# A minibinder against the surface loops of a Nudix hydrolase

Proline-rich loops pose an awkward recognition problem: their rings offer small nonpolar surfaces, interrupted by backbone carbonyls that prefer water or a hydrogen-bond donor. In this target, a Nudix hydrolase domain-containing protein from Actinomycetes, such a loop shared the site with a lysine-bearing loop and an acidic patch. The binder was an 83-residue helical miniprotein.

Target sequence: MSLFDDTVLVLKGYEDQEELREAYLGHLEAHPDGTWKSCHAGHITASALVVDPERGQVLLTLHKKLRMWLQMGGHCEPGDATLAAAALREATEESGIPGLTLLPGGPVRLDRHPIPAPCHWHFDVQYAVVAPPGAVHAISDESLDVRWFGYDEVADVADESVVRLLEATRSRL

Starting binder: RPKRFFTQSDREELGERVAELLGEDEEEFKRGLWRVFESLDEAGDGEVDIDHFSRKVLRYYVMVLSEDQMDKLRRILEEIKNQ

Predicted complex (target, then binder):
């Protein structure tokens, strides 16, 4: 099964945000390369919120260039067998935490945002991953910092999209 | 005194200032800003929370701007907020 086929199945199984989900599926129907950044009309990205539910905390990365706290994520790569694997790979790479595990049940949220010319979109598919107890993180080359925040602290440091991702994640913990 | 909401005239000012500063095609730049604004204007009343808009504008342009250009954009957004 290709990453494209997996992504279509993932979206078909996602039972929320129906209008947005249909926009994702319509885009993939029109663009067979829609899981790759080479698709200029817009493409799928995969991200993950790293959580420690025992401590009520999430791990965020301070993007070096953007200077904002974000969940971890990025573009799909040829070695990604599934969209969930892409999300887990990104979270593992950016956090430096071994042994992250996907929260069961597929993505927790979809979030689409525009990107600059030629006027296209990132179609982000957002997962949650659970950190093992006592996990120790590392800072990646693309971030200024990686830091744990309590659930109640996230709205003070991150934008609404991260807050909504946290809310969706917490409803599934 | 900081304002809470981003207006249509604020969009026009931002478009002109950033296009001039960055040497970009003004129309292409304004179109990008309009796309960001529309994505946040759920009520259709033409007013968007200025902090929320500022963060989305930064996220939009981070893909094409240098760190120095991002710093300039952040300053412009802050100046508009403080008008």
């Amino acid at each position: 099964m290709s990453l494209f086929d997996d992504t279509v199945l993932v979206l078909k199984g996602y039972e929320d945000q129906e209008e947005l989900r249909e926009a994702y599926l319509g885009h993939l129907e029109a663009h067979p390369d829609g899981t790759w950044k080479s698709c200029h009309a817009g493409h799928i990205t995969a991200s993950a919120l790293v959580v420690d539910p025992e401590r009520g905390q999430v791990l965020l990365t301070l993007h070096k260039k953007l200077r904002m706290w974000l969940q971890m994520g990025g573009h799909c790569e040829p070695g990604d067998a599934t969209l969930a694997a892409a999300a887990l790979r990104e979270a593992t790479e950016e956090s430096g935490i071994p042994g992250l595990t996907l929260l069961p049940g597929g993505p927790v949220r979809l979030d689409r945002h525009p990107i600059p010319a030629p006027c296209h979109w990132h179609f982000d598919v957002q997962y949650a991953v659970v950190a093992p107890p006592g996990a120790v993180h590392a800072i990646s080359d693309e971030s200024l910092d990686v830091r744990w925040f309590g659930y109640d602290e996230v709205a003070d440091v991150a934008d609404e999209s991260v807050v909504r991702l946290l809310e969706a994640t917490r409803s599934r913990l | 005194r900081p304002k809470r909401f981003f207006t249509q005239s604020d969009r026009e000012e931002l478009g002109e200032r950033v296009a001039e500063l960055l040497g970009e095609d003004e129309e292409e730049f304004k179109r990008g800003l309009w796309r960001v604004f529309e994505s946040l204007d759920e009520a259709g009343d033409g007013e968007v929370d200025i902090d929320h808009f500022s963060r989305k504008v930064l996220r939009y342009y981070v893909m094409v701007l240098s760190e120095d250009q991002m710093d300039k954009l952040r300053r412009i957004l802050e100046e508009i907020k403080n008008q």

All structures and binding effects here were a prediction model's estimates, presumably reasonable but never measured. Each trial introduced mutations into the incumbent, the best binder up to that point.

## The proline-rich loop and the helices facing it

Trial 1 combined R35V, Y60F and M70W. Binder Arg35 had packed against target Pro114 and Trp121 and hydrogen-bonded to the backbone of Ile115 and His120. Binder Tyr60 had covered the target's Pro114–Pro116 stretch, and Met70 had touched target Leu66. Predicted affinity was far lower. No reliable pose emerged, leaving the cause unresolved.

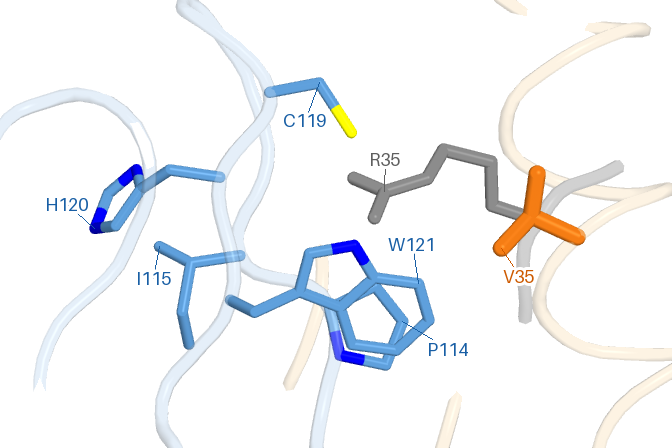
R35V near target Pro114 and Trp121, with the old side chain gray, the new one orange and target residues blue. Dashes in these pictures mark polar contacts in a single prediction; some don't hold up in repeat predictions, and the text doesn't count them.

Trial 2 paired R35Q, at the same arginine, with L65D, at a loop leucine whose backbone had bonded to target Lys65. The modelled interaction became much weaker, and the binder's placement was uncertain. Glutamine's shorter reach or the new negative charge might have been responsible.

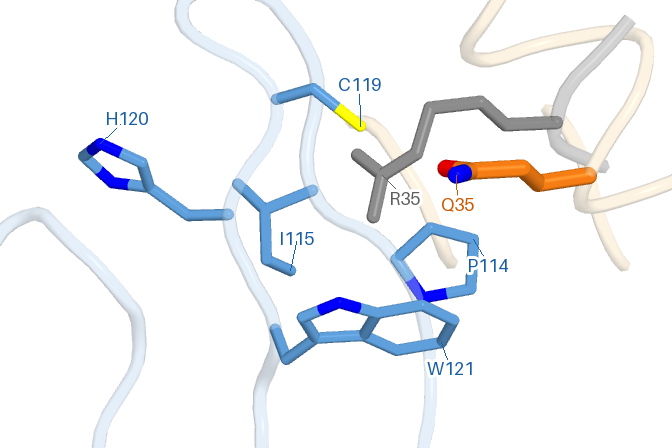
R35Q beside target Pro114, Ile115, His120 and Trp121.

In trial 3, L58W enlarged a helix 3 residue that had grazed target Leu66, while Y60F removed the hydroxyl from the ring facing the proline-rich loop. Predicted affinity was lower. Without a dependable pose, crowding by tryptophan remained a conjecture.

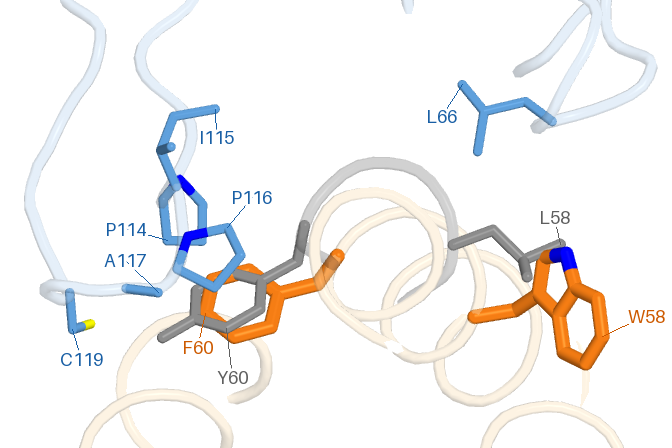
Y60F and L58W with target Leu66 and Pro114–Ala117.

Trial 4 joined Y60F to V18L, at a helix 1 site without steady target contact, and V64A, at a valine resting on target Pro116. The modelled interaction was essentially unchanged. Phe60 kept the tyrosine's packing, suggesting that the hydroxyl was dispensable here. Ala64 scarcely reached Pro116, but binder Tyr61 now did, perhaps compensating.

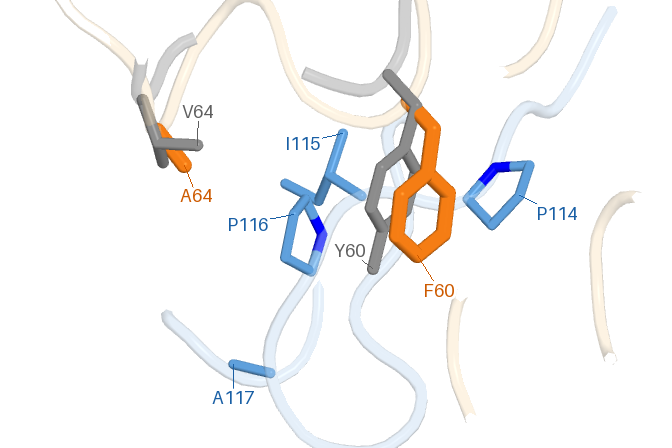
Y60F and V64A against target Pro114–Ala117.

Trial 5 made K56Y and V64L in helix 3, where Lys56 had formed a salt bridge with target Asp159 and Val64 had met target Pro116. Predicted affinity stayed about level. Tyr56 lay against target His113 and Leu64 retained the proline contact, so new packing may have offset the lost ion pair.

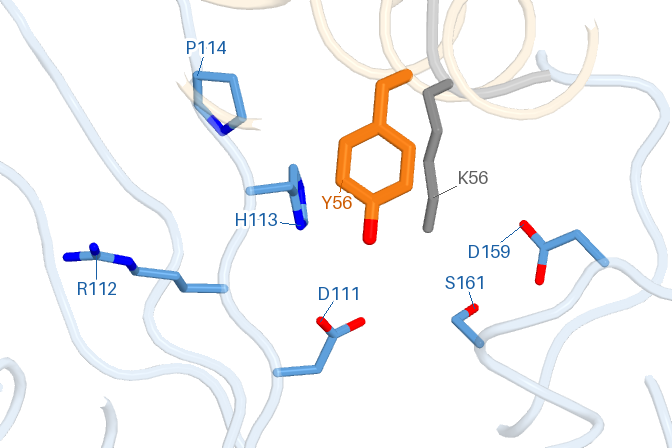
K56Y among target His113, Asp159 and Ser161.

## The lysine-bearing loop and its neighbours

Trial 6 introduced V36I, S66D and M70V. Val36 and Ser66 had only brushed target Pro114 and Lys65, respectively, whereas Met70 had packed against target Leu66. The modelled interaction weakened. Ile36 settled onto Pro114, but neither Asp66 nor Val70 held a target contact, and binder Arg35 lost its bonds to the target backbone. These losses probably outweighed the gain.

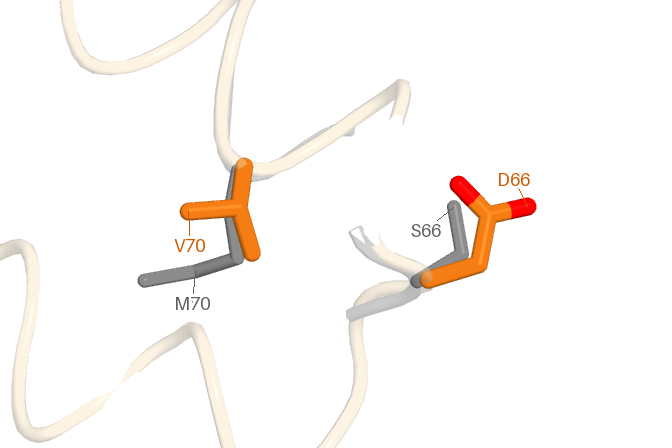
M70V and S66D, with the old binder superimposed on the new pose.

Y60I and V62I made up trial 7. Tyr60 had lain along the proline-rich loop, while Val62 had touched target Lys65 and Leu66, its backbone bonding to the lysine. The result was a much lower predicted affinity. No convincing pose remained; isoleucine may have replaced the flat ring poorly, or fitted badly at position 62.

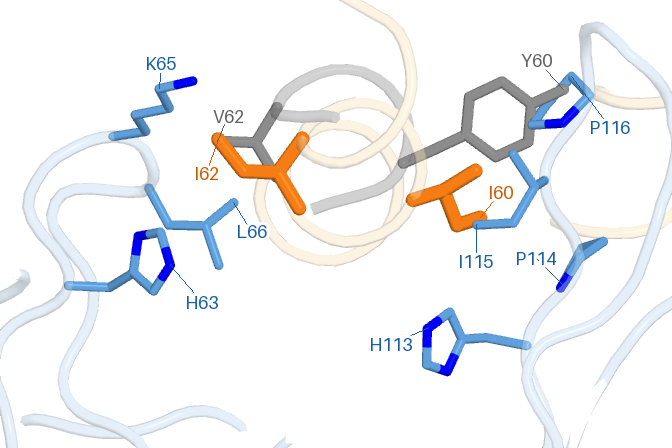
Y60I and V62I with target Lys65, Leu66 and Pro114–Pro116.

Trial 8 combined R35V and V62W, facing the proline-rich and lysine-bearing loops respectively, with M63Y, at a methionine that had touched target Ile115, Pro116 and His122. Predicted affinity hardly moved. Val35 kept target Pro114, Trp62 added target His63, and Tyr63 hydrogen-bonded to His122. The aromatic contacts possibly made up for the arginine's missing bonds.

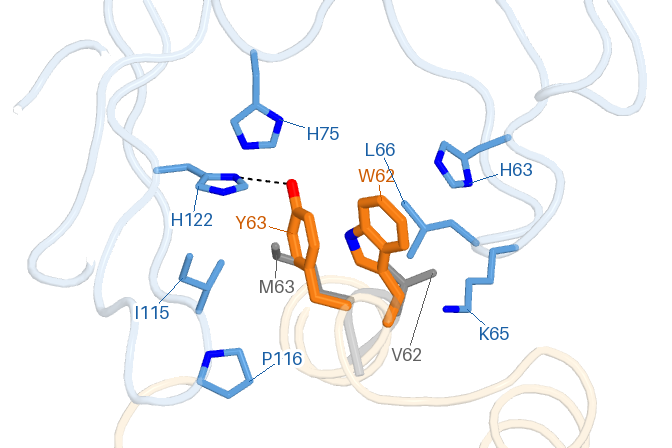
V62W and M63Y near target His63, Leu66 and His122.

In trial 9, R35W and M70W replaced the arginine beside target Trp121 and the methionine on target Leu66. The modelled interaction was far weaker. The binder could not be placed reliably, so a poor fit of either rigid indole was only a possibility.

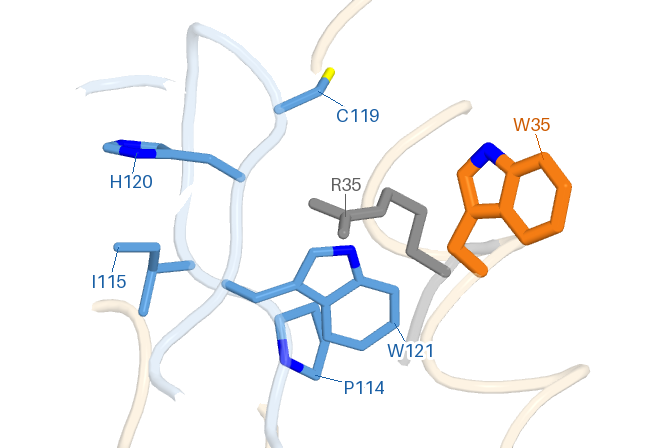
R35W near target Pro114 and Trp121, with the variant superimposed on the earlier pose.

## Helix 3 across the site

Trial 10 made R55N and M63L. Arg55 had rested on target Met68 and Asp159, and Met63 on target Ile115, Pro116 and His122. Predicted affinity was higher, and this variant displaced the starting design as incumbent. Asn55 kept the same partners and Leu63 lost His122, so the contacts did not explain the gain.

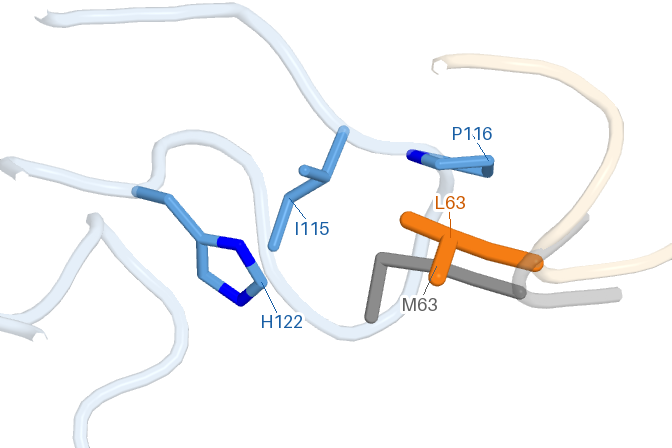
M63L beside target Ile115, Pro116 and His122.

Trial 11 brought together Y60F, on the proline-rich loop, V62I, against target Lys65 and Leu66, and D71E, at a helix 4 residue that had skimmed target Arg67. The modelled interaction weakened sharply. All three residues kept their contacts, which offered no explanation. Because Y60F had been tolerated in trial 4, suspicion fell more on its companions.

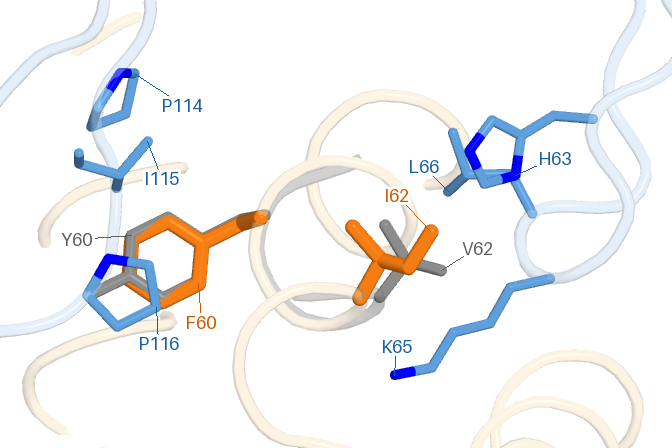
Y60F and V62I with target Lys65, Leu66 and Pro114–Pro116.

Trial 12 introduced S66Y and M70K, where serine had lightly touched target Lys65 and methionine had met target Leu66. Predicted affinity dropped far lower, with no trustworthy pose. Lysine would plausibly make a poor partner for a leucine set in a positively charged loop, although the tyrosine could also have contributed.

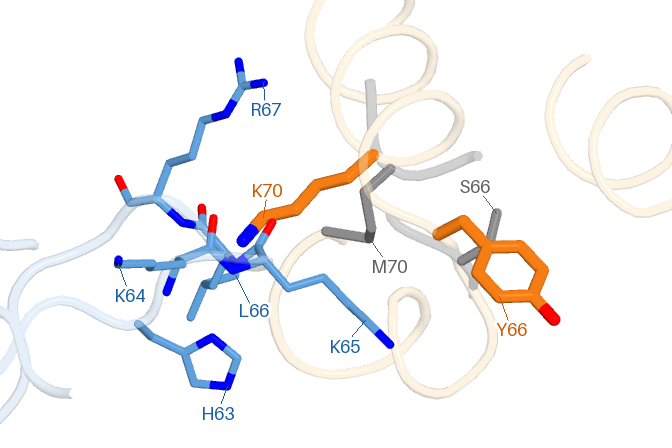
M70K and S66Y near target Lys65–Arg67, with the variant superimposed on the earlier pose.

Trial 13 combined K56R, Y60R and L63G. In the incumbent, Lys56 had hydrogen-bonded to target Ser161, while Tyr60 and Leu63 had packed along the proline-rich loop. A much weaker modelled interaction followed. Arg56 formed a salt bridge with target Asp111 and Arg60 bonded to the backbone of target Ile115, but Gly63 made no steady contact and binder Arg35 lost its bonds to the loop. The new polar contacts apparently could not repay the losses, and glycine may also have loosened the helix.

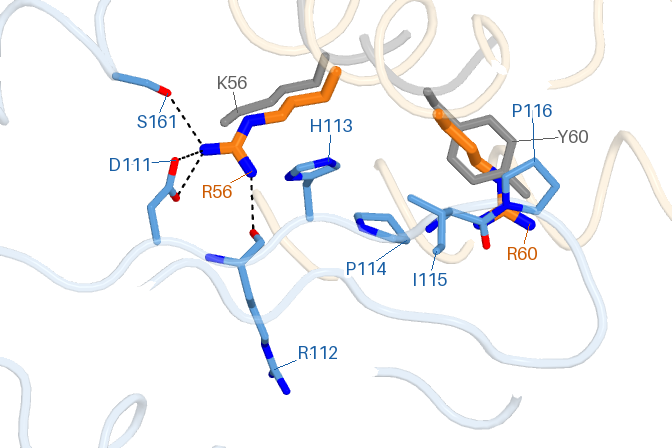
Y60R and K56R near target Asp111–Pro116 and Ser161.

In trial 14, F29V altered a helix 2 residue without steady target contact, and R59L replaced an arginine that had touched target Leu66 and Met68 and paired with Asp159. The modelled interaction grew stronger, and both mutations were carried forward. Leu59 packed against target Leu66 and His113, while binder His52 and Asn55 hydrogen-bonded to Asp159, perhaps standing in for the salt bridge. Neither mutation could be credited alone.

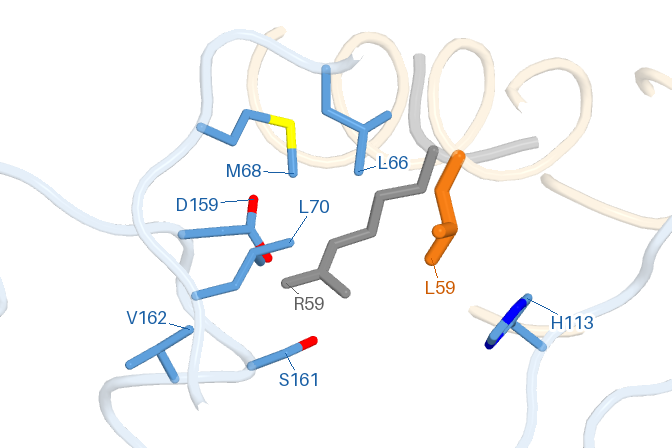
R59L among target Leu66, His113 and Asp159.

Trial 15 made V18L, S39H and L59R. Val18 had lacked a steady partner, Ser39 had touched target Pro114 and Trp121, and Leu59 had met target Leu66 and His113. Predicted affinity was higher, making this the incumbent. Leu18 reached target Pro116, His39 retained Pro114, and Arg59 regained the salt bridge to target Asp159 while bonding to Ser161 and packing against Leu66 and Leu70. Binder Glu24 and Leu33 also joined the proline-rich loop, so broader coverage may have mattered as much as the restored charge.

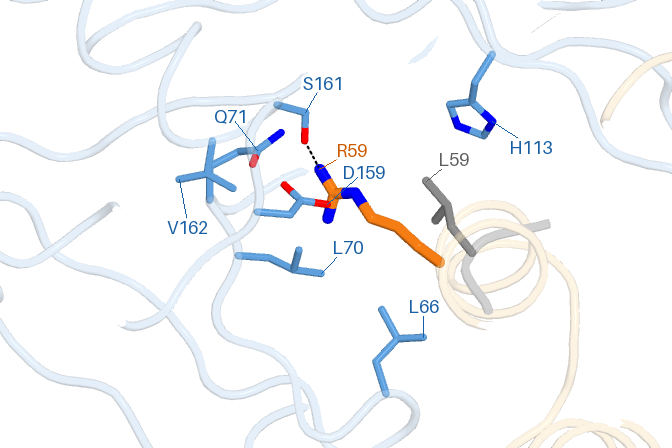
L59R with target Leu66, Leu70, Asp159 and Ser161.

## Helix 2 and its surroundings

Trial 16 combined R35I, R59M and Y60F. Arg35 had bonded to the proline-rich loop's backbone, Arg59 had paired with target Asp159, and Tyr60 had covered target His113 and Pro114. The modelled interaction remained comparable, and the incumbent stayed. Ile35 packed against target Pro114 and Trp121, Met59 against target Leu66, Met68 and Asp159, and the Phe60 backbone bonded to His113. Nonpolar packing seemed able to supply much of what the arginines had offered.

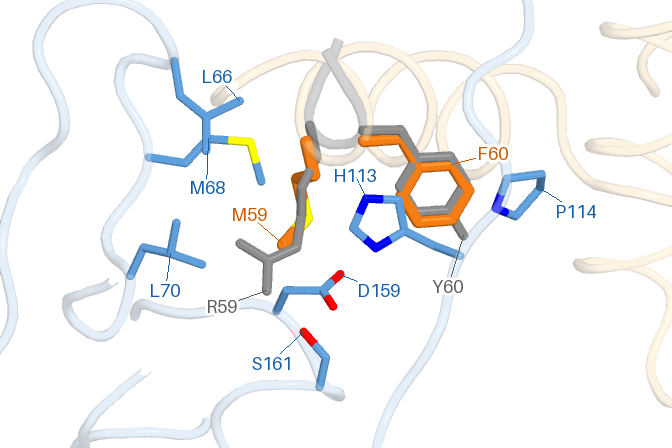
R59M and Y60F near target Leu66, His113, Pro114 and Asp159.

Trial 17 shortened two glutamates through E24D and E28T. Glu24, in a binder loop, had rested on target Pro118, and Glu28 had grazed target Pro116 and His120. Predicted affinity was much lower. Neither replacement held a contact, and binder Leu18 and Leu33 left Pro116, suggesting that this edge of the interface had shifted.

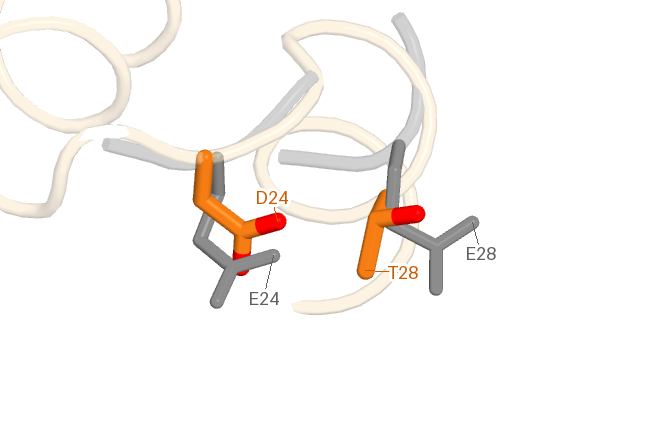
E24D and E28T, with the old binder superimposed on the new pose.

Trial 18 introduced R35F, H39Y and V62I. Arg35 and His39 had shared target Pro114, the arginine also bonding to the nearby backbone, while Val62 had engaged target His63, Lys65 and Leu66. The modelled interaction got weaker. Phe35 touched only target Cys119, although Tyr39 gained a bond to the backbone of target Arg112. Binder Ile62 and Leu65 both lacked the former backbone bonds to target Lys65, so attachment to both loops had probably suffered.

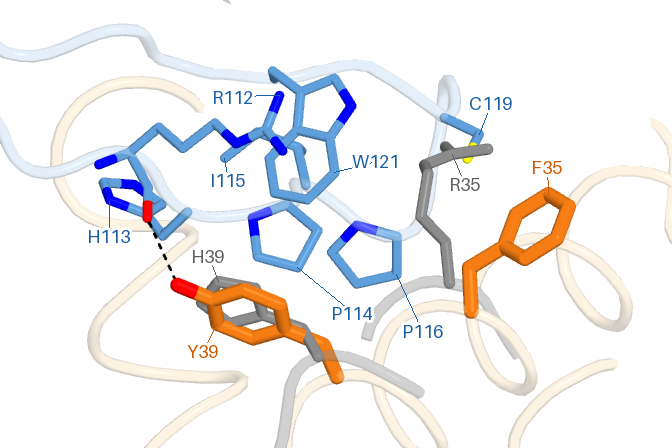
R35F and H39Y near target Arg112, Pro114, Cys119 and Trp121.

## The whole interface

The best design came from trial 15, carrying V18L, F29V, S39H, R55N and M63L, with Arg59 restored. Its predicted affinity was far higher than that of the start.

Final binder: RPKRFFTQSDREELGERLAELLGEDEEEVKRGLWRVFEHLDEAGDGEVDIDHFSNKVLRYYVLVLSEDQMDKLRRILEEIKNQ

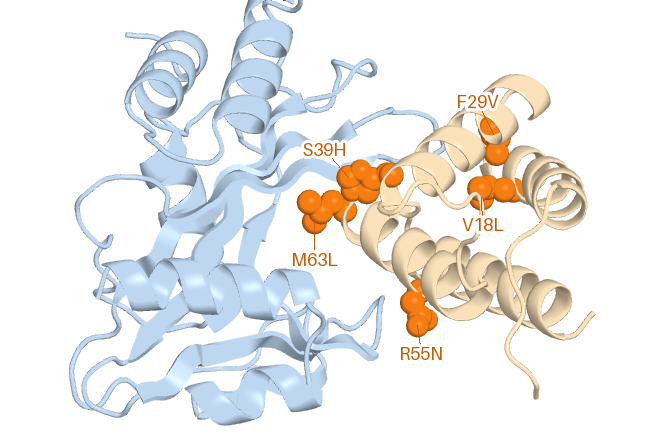
The final complex, with the target pale blue, the binder pale orange and side chains differing from the start as orange spheres.

The predictions favored broad coverage of the target's proline-rich loop, with aliphatic side chains at binder positions 18, 33 and 36, aromatic rings at 60 and 61, and the reach of Glu24. Binder Arg35 supplied hydrogen bonds to that loop and Arg59 complemented the acidic patch, although nonpolar replacements were tolerated in some combinations. Binder Leu63 sat against target Thr45, Gly74, His75 and His122, while binder Val62, Met70 and the Leu65 backbone held the lysine-bearing loop.

The predictions disfavored every variant that replaced Met70, put isoleucine at 62, removed the ring at 60 or shortened Glu24 and Glu28. Since these mutations always came in company, they marked choices to avoid provisionally rather than isolated causes.